Student: Which proteins are we looking at, and how do they fit together?

Tutor: The target is a bacterial protein containing a putative restriction endonuclease domain, and the binder is an 86-residue miniprotein. All structures and binding outcomes here come from computation, and none has been measured.

Student: The target sequence is: MAKNLPHFFQIRMTGPSINHSYLCKRIIVEIEKTGKWEAWTELTLNIEGGLVPDIAVYRSGALKPDFAEDKIRCDILPVIAVEIVSPSQSVHELMIKAGKFLKAGIPAVWTVEPYGGVIYISTPEERHVVVAEAVQSQGVELDFAAIFGKTA

The starting binder is: MDREEIPRLLVAVEEDFQVFMDFLSDKKSKGSSNKSDGEIFEAAYRAALKRFLIMYVDEDEAEEAPSDEKLDVYESEMRELLEDRS

Predicted starting complex, target first:
Amino acid sequence: MAKNLPHFFQIRMTGPSINHSYLCKRIIVEIEKTGKWEAWTELTLNIEGGLVPDIAVYRSGALKPDFAEDKIRCDILPVIAVEIVSPSQSVHELMIKAGKFLKAGIPAVWTVEPYGGVIYISTPEERHVVVAEAVQSQGVELDFAAIFGKTA
Amino acid sequence: MDREEIPRLLVAVEEDFQVFMDFLSDKKSKGSSNKSDGEIFEAAYRAALKRFLIMYVDEDEAEEAPSDEKLDVYESEMRELLEDRS
């Protein structure tokens, strides 16, 4: 195998746009405000050979770093996987990935389409879509209206 | 119908359009949004057009985002093509 782990991570990150990077930053800040939840980025989950959501949301303290010994893939599932659509991706492609997260046991996936402020919410029981509104899954709350600034 | 006969942009828009329709259909049973189904559809549809038009215009490092006027022209052309397929 000629590929190594650093190249694989670089391929998976593919140079996100300003909008994509901004949304990752803002979502992390907003989710962590209460101290109840932690938003992890670029975390490889042990699903189908290593899937990486843009953001993986955990209860605070569910994951602990260990700088003496690392784990390449995380076996603990997040309560929410968040995917942000970049210009080079389609919502359809990310819905296939969301299905893999749900099948693996992640209870909710938020798929964020930034060019319309559209948030697709997927669970094993139901799917729905909102535009720039507050959302809640698994006790995690996030006000996308504040993030997109639509009230201005 | 063979999607390979359709420009890459139109195929991607049609696929995302089907996702929007599936979610909107499910949403009717939830009733949790403060926006109407029509408002959500409009936002999602224009978002897909904007995103794919960015790719179609070949946004390199020196280019600016398409103007609102250019987006409206592309949206009109895309709507005509989608209607012809119905």

Where does it sit?

Tutor: Binder helix 1 lies against target V91, H92, M95 and Y120. The following loop runs along the target's strand from R127 to V131 and reaches E133. Helix 2 covers target V129, V131, Y115 and the loop around P87.

Student: The first round tries A47->G, in helix 2. What happens?

Tutor: Predicted affinity increases, making this the running best. Alanine rests against target Y115, whereas glycine only grazes E113, Y115 and G116. Binder D26 also stops leaning on target R127. Removing the methyl group may let the helix settle more comfortably, though the contacts don't explain the gain.

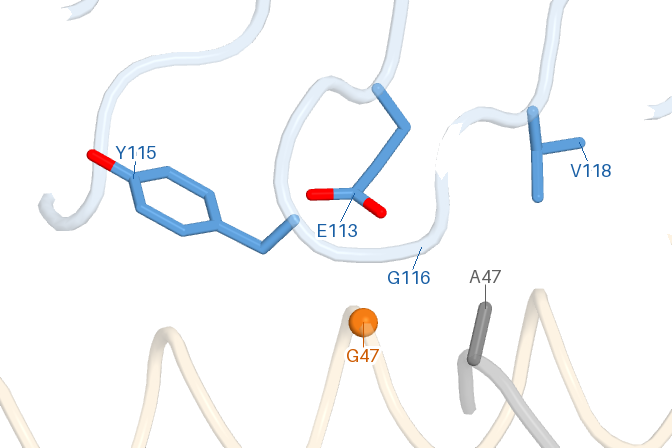
A47->G near target E113, Y115 and G116, with the old side chain gray, the new one orange and target residues blue. Here and below, any dashes link polar atoms that lie close in one sampled model; the text goes by what most predictions agree on, which may be fewer bonds.

Student: What about E15->D, in helix 1?

Tutor: Predicted affinity holds steady, so E15 stays. Both acids touch target H92, and the extra reach of glutamate seems unimportant.

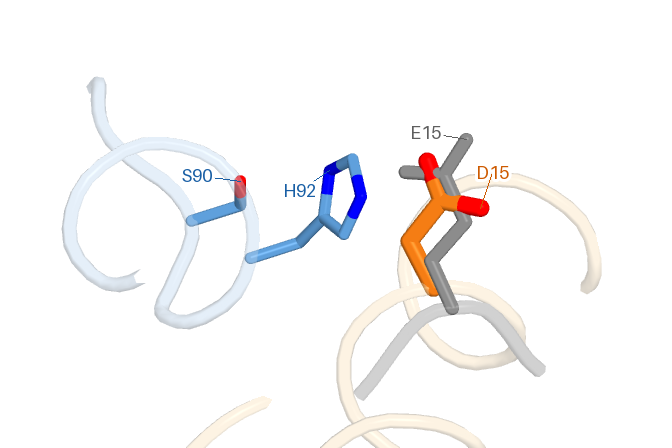
E15->D beside target S90 and H92.

Student: And V19->Y, a turn further along?

Tutor: That decreases predicted affinity, and valine remains. Tyrosine keeps valine's contacts with target V91, H92 and M95 and adds a hydrogen bond to R127. Binder K28 and K30 also gain backbone bonds to R127. However, binder F23 loses target M95, and binder K35 loses its bond to the target V131 backbone. The bulky ring probably disturbs the surrounding fit.

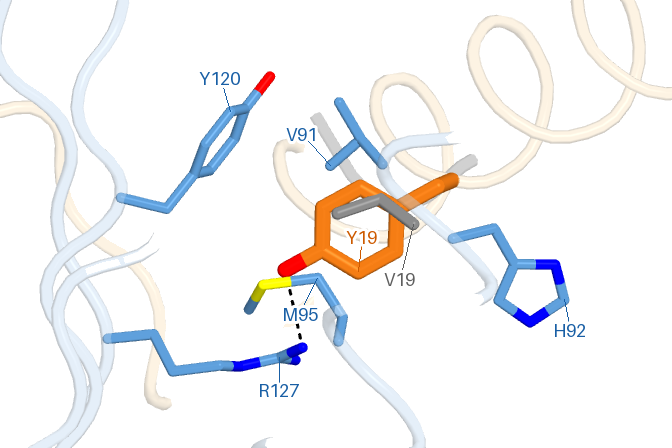
V19->Y among target V91, H92, M95, Y120 and R127.

Student: How does E15->A fare?

Tutor: Predicted affinity is about the same, and the running best stands. Alanine still touches target H92, suggesting that this contact needs no negative charge.

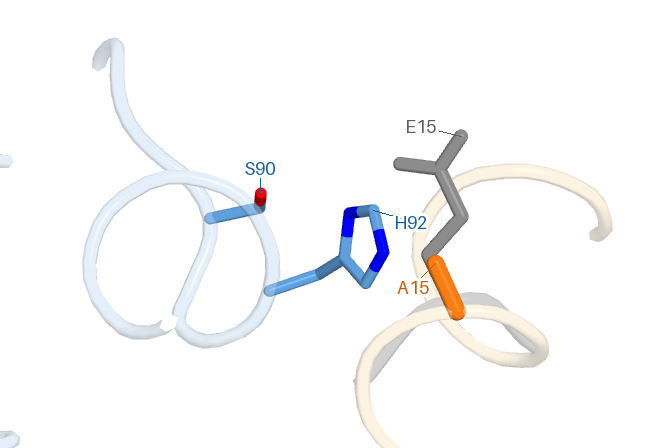
E15->A next to target S90 and H92.

Student: What does E4->F do, early in helix 1?

Tutor: It leaves predicted affinity essentially unchanged and isn't kept. Neither residue makes lasting contact with the target, so the aromatic ring has no apparent partner.

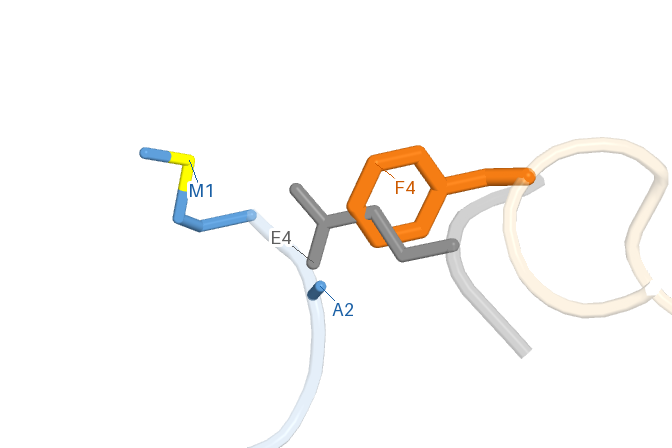
E4->F with target M1 and A2.

Student: What comes of S32->K, in the loop?

Tutor: Predicted affinity increases, and K32 joins the running best. Serine touches target H128. Lysine preserves that contact and forms a salt bridge with target E126. Its length and positive charge probably let it use an acid that serine leaves unpaired.

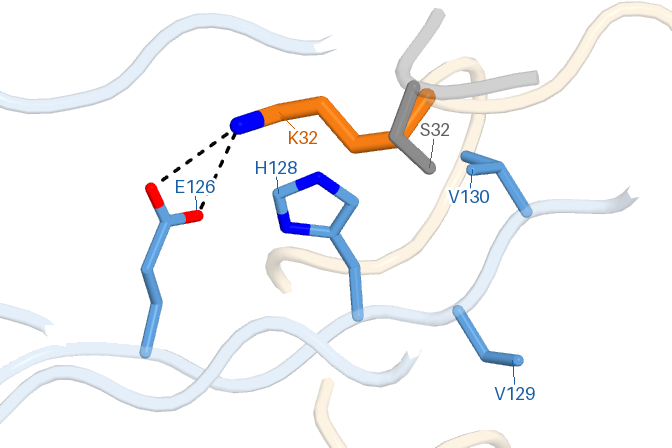
S32->K near target E126 and H128.

Student: And F23->Y, in helix 1?

Tutor: Predicted affinity decreases sharply, so phenylalanine stays. F23 nestles among target M95, Y120, R127 and H128. With tyrosine, the binder can't be placed reliably, so its new contacts are unknown. The added hydroxyl may lack room or a hydrogen-bonding partner.

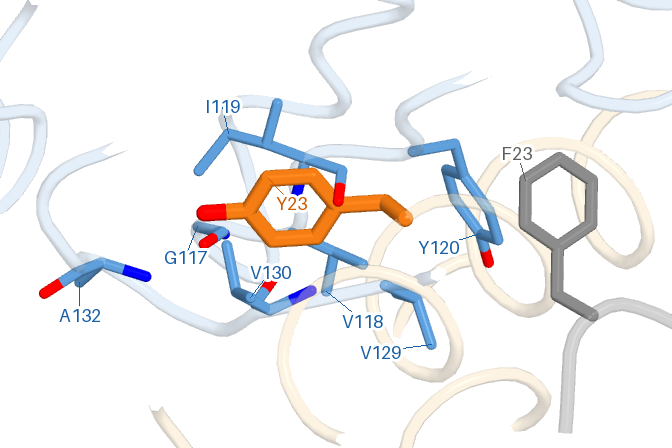
F23->Y laid onto the earlier design's pose, near target V118, Y120 and V129.

Student: What happens with R51->W, in helix 2?

Tutor: There is a large decrease in predicted affinity, and R51 is retained. Arginine lies against target V85, P87 and Y115, hydrogen bonds to the Q89 backbone and forms a salt bridge with E113. The tryptophan variant yields no trustworthy arrangement. A rigid, neutral ring presumably cannot stand in for that flexible, charged side chain.

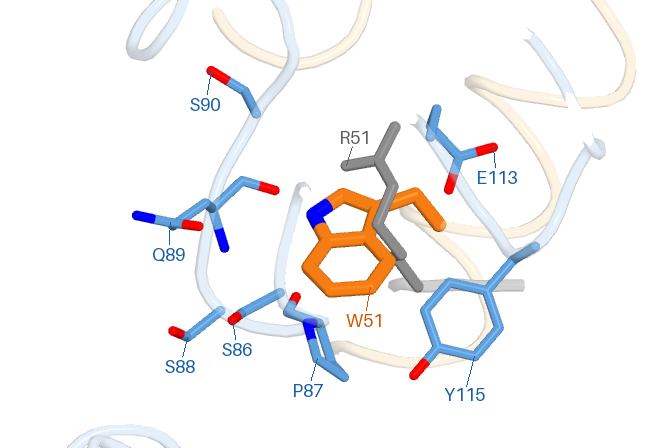
R51->W superimposed on the earlier design's pose, with target P87, Q89, E113 and Y115.

Student: This round pairs M55->R with Y56->V in helix 2. What is the result?

Tutor: Together they decrease predicted affinity, and neither is kept. Arginine retains methionine's contacts with target P87 and S88 and adds I11. Valine loses tyrosine's contacts with target N4 and P6, and the binder shifts position. Losing the ring could matter, as could the new charge, but their effects can't be separated.

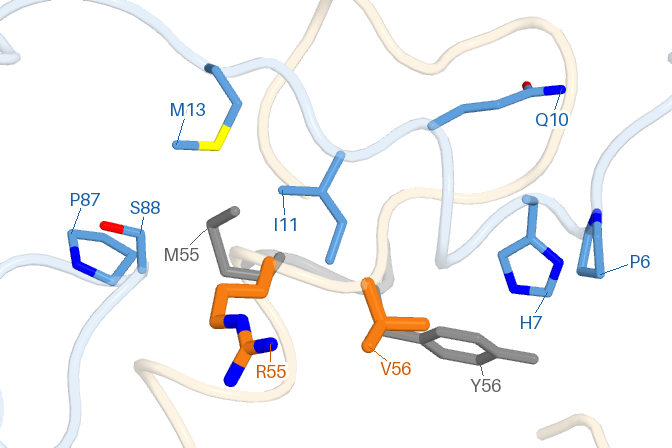
M55->R and Y56->V near target P6, I11, P87 and S88.

Student: What about D26->G, in the loop?

Tutor: Predicted affinity decreases, so aspartate remains. D26 lies against target R127, forming a salt bridge with its side chain and a hydrogen bond with its backbone. Glycine keeps none of this, which probably loosens the loop's attachment.

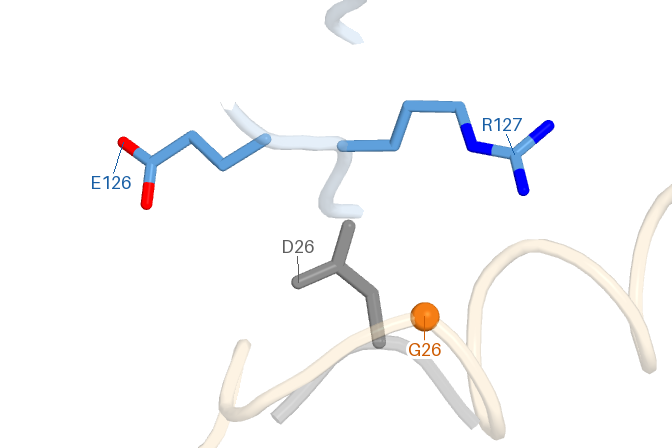
D26->G beside target E126 and R127.

Student: And F23->Y combined with R51->Q?

Tutor: The decrease in predicted affinity is large, and both are discarded. F23 normally sits against target M95 and Y120 while R51 pairs with target E113, but this variant has no dependable placement. Since F23->Y alone causes a similar drop, we learn little about glutamine.

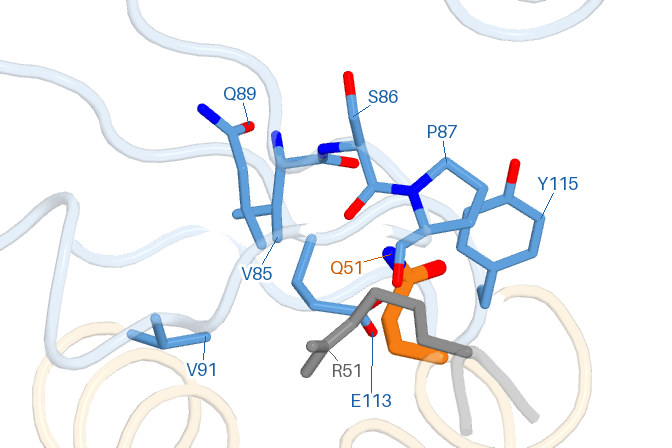
R51->Q overlaid on the earlier design's pose, with target P87, Q89, E113 and Y115.

Student: How does F20->A, in helix 1, turn out?

Tutor: It increases predicted affinity and enters the running best. Phenylalanine only brushes target Y120 and V129, and alanine just brushes Y120. Meanwhile, binder L24 comes to rest against target V129. The ring may have been obstructing a better-placed neighbor.

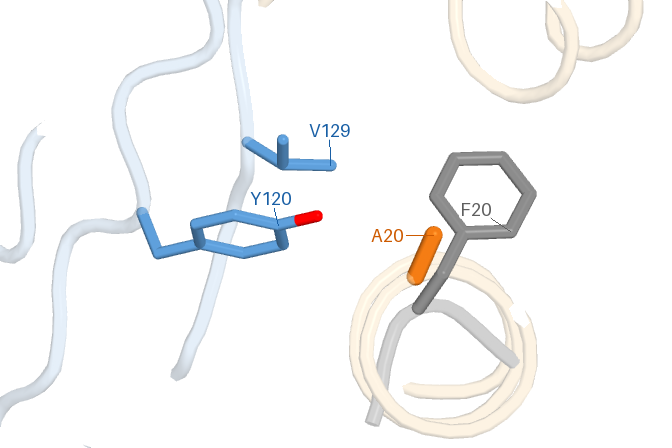
F20->A near target Y120 and V129.

Student: What follows from E15->K together with A43->I, in helix 2?

Tutor: Predicted affinity decreases steeply, and the running best is unchanged. E15 touches target H92 and A43 sits against target V131, but the variant's position is too uncertain to describe. Isoleucine might crowd V131, or lysine's charge might be unwelcome. Neither replacement is tested alone.

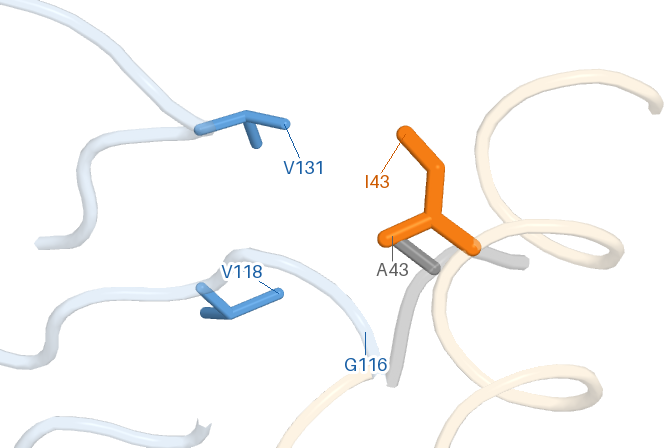
A43->I near target G116, V118 and V131.

Student: And E15->S?

Tutor: No real change in predicted affinity results, so E15 stays. Glutamate's contact with target H92 gives way to glancing contacts with S90 and H92. Along with aspartate and alanine, this suggests the position contributes little.

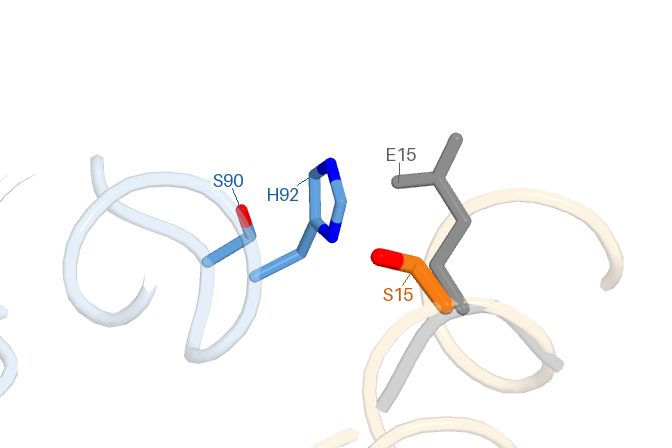
E15->S alongside target S90 and H92.

Student: What about D26->V with E59->S, in helix 2?

Tutor: The pair decreases predicted affinity and is dropped. Valine merely grazes target R127, without aspartate's salt bridge or hydrogen bond, and serine loses glutamate's contact with target H7. Binder D22 also loses its backbone bond to target R127, and binder K28 leaves target E126. This fits the D26->G result, although E59->S may contribute.

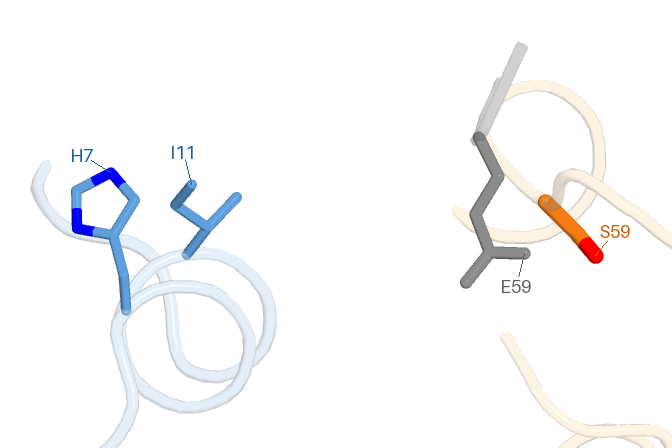
E59->S near target H7 and I11.

Student: How do K27->P, in the loop, and D60->K, in helix 2, fare together?

Tutor: Predicted affinity increases, and both go into the running best. Neither position holds a persistent target contact before or after, so contacts don't explain it. Proline might stiffen the loop, and lysine makes the acidic binder less negative, but neither can be credited individually.

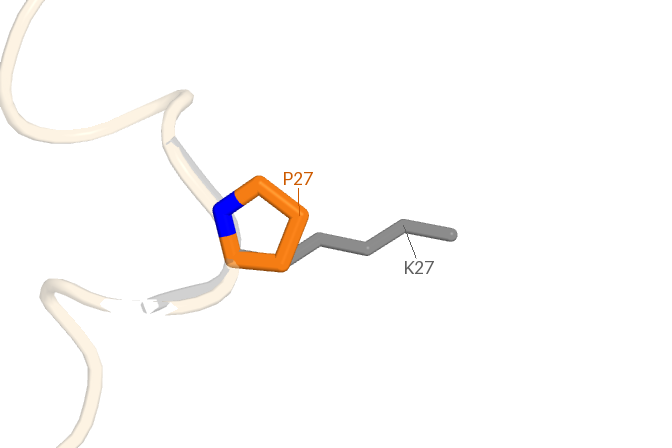
K27->P, with no target residue close enough to be drawn.

Student: What does R51->Q do by itself?

Tutor: It decreases predicted affinity, so arginine stays. Glutamine keeps target Y115 and hydrogen bonds to the backbone of S86, P87 and Q89. It gives up the E113 salt bridge and the packing against V85 and P87, and binder I54 also loses P87. Binder E5, R8 and E15 gain contacts with target F8, P6 and H92, respectively, apparently without compensating. As with tryptophan, the missing charge is a likely cause.

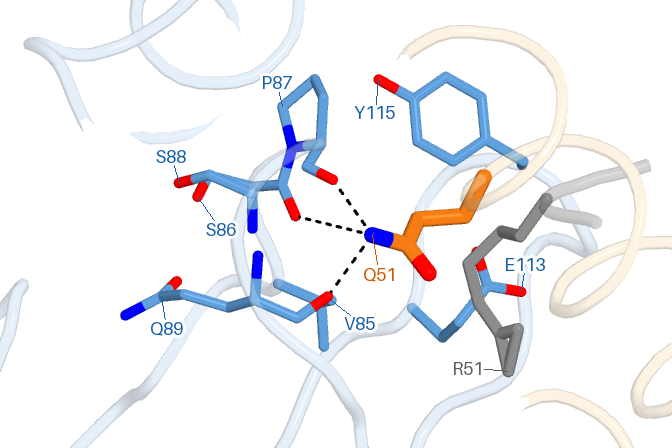
R51->Q with target S86, P87, Q89, E113 and Y115.

Student: And K28->G, in the loop?

Tutor: Predicted affinity stays level, and K28 remains. Lysine rests against target E126, while glycine skims E126, R127 and H128. Binder D26 gains contact with E126 and R127, including a salt bridge to the latter, perhaps offsetting the loss.

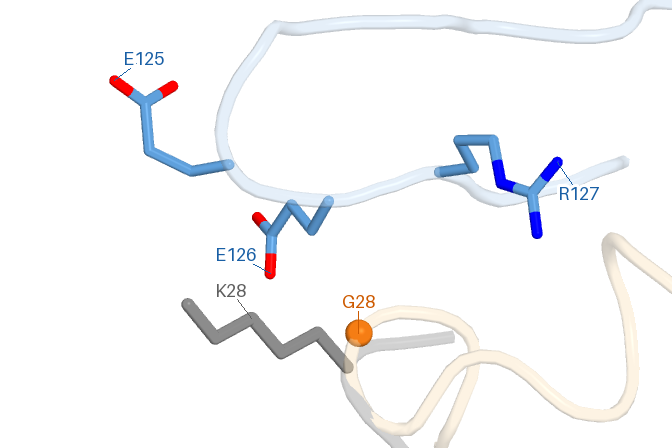
K28->G near target E125, E126 and R127.

Student: Which design comes out best overall?

Tutor: The one carrying F20->A, K27->P, S32->K, A47->G and D60->K. Its predicted affinity is far higher than the starting binder's, and its interface is modelled with confidence.

Its sequence is: MDREEIPRLLVAVEEDFQVAMDFLSDPKSKGKSNKSDGEIFEAAYRGALKRFLIMYVDEKEAEEAPSDEKLDVYESEMRELLEDRS

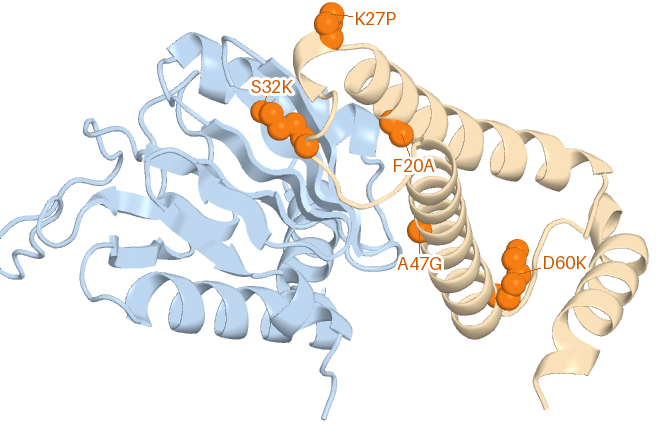
The final complex, with the target pale blue, the binder pale orange and side chains that differ from the start as orange spheres.

Student: So what does this target want from a binder?

Tutor: The predictions favor a snug hydrophobic center, with binder V19 against target V91, H92, M95 and Y120, and binder F23 against target M95, Y120 and the R127 to V129 stretch. Binder L24, I40 and A43 cover target V129 and V131, while I54 and M55 cover target P87. Small residues do better at binder positions 20 and 47, probably by leaving room.

Around that center, they favor arginine at 51 for target E113, lysine at 32 for target E126 and aspartate at 26 for target R127, though the final model shows only D26's hydrogen bond to that residue's backbone. Binder S33, N34 and K35 add hydrogen bonds to target E133 and V131, but are never varied. P27 and K60 are favored as a pair, while positions 4, 15 and 28 tolerate the single replacements tried.

The predictions argue against tyrosine at 19 or 23 and against removing the charge at 26 or 51. They also disfavor E15->K with A43->I, and M55->R with Y56->V, though only as combinations.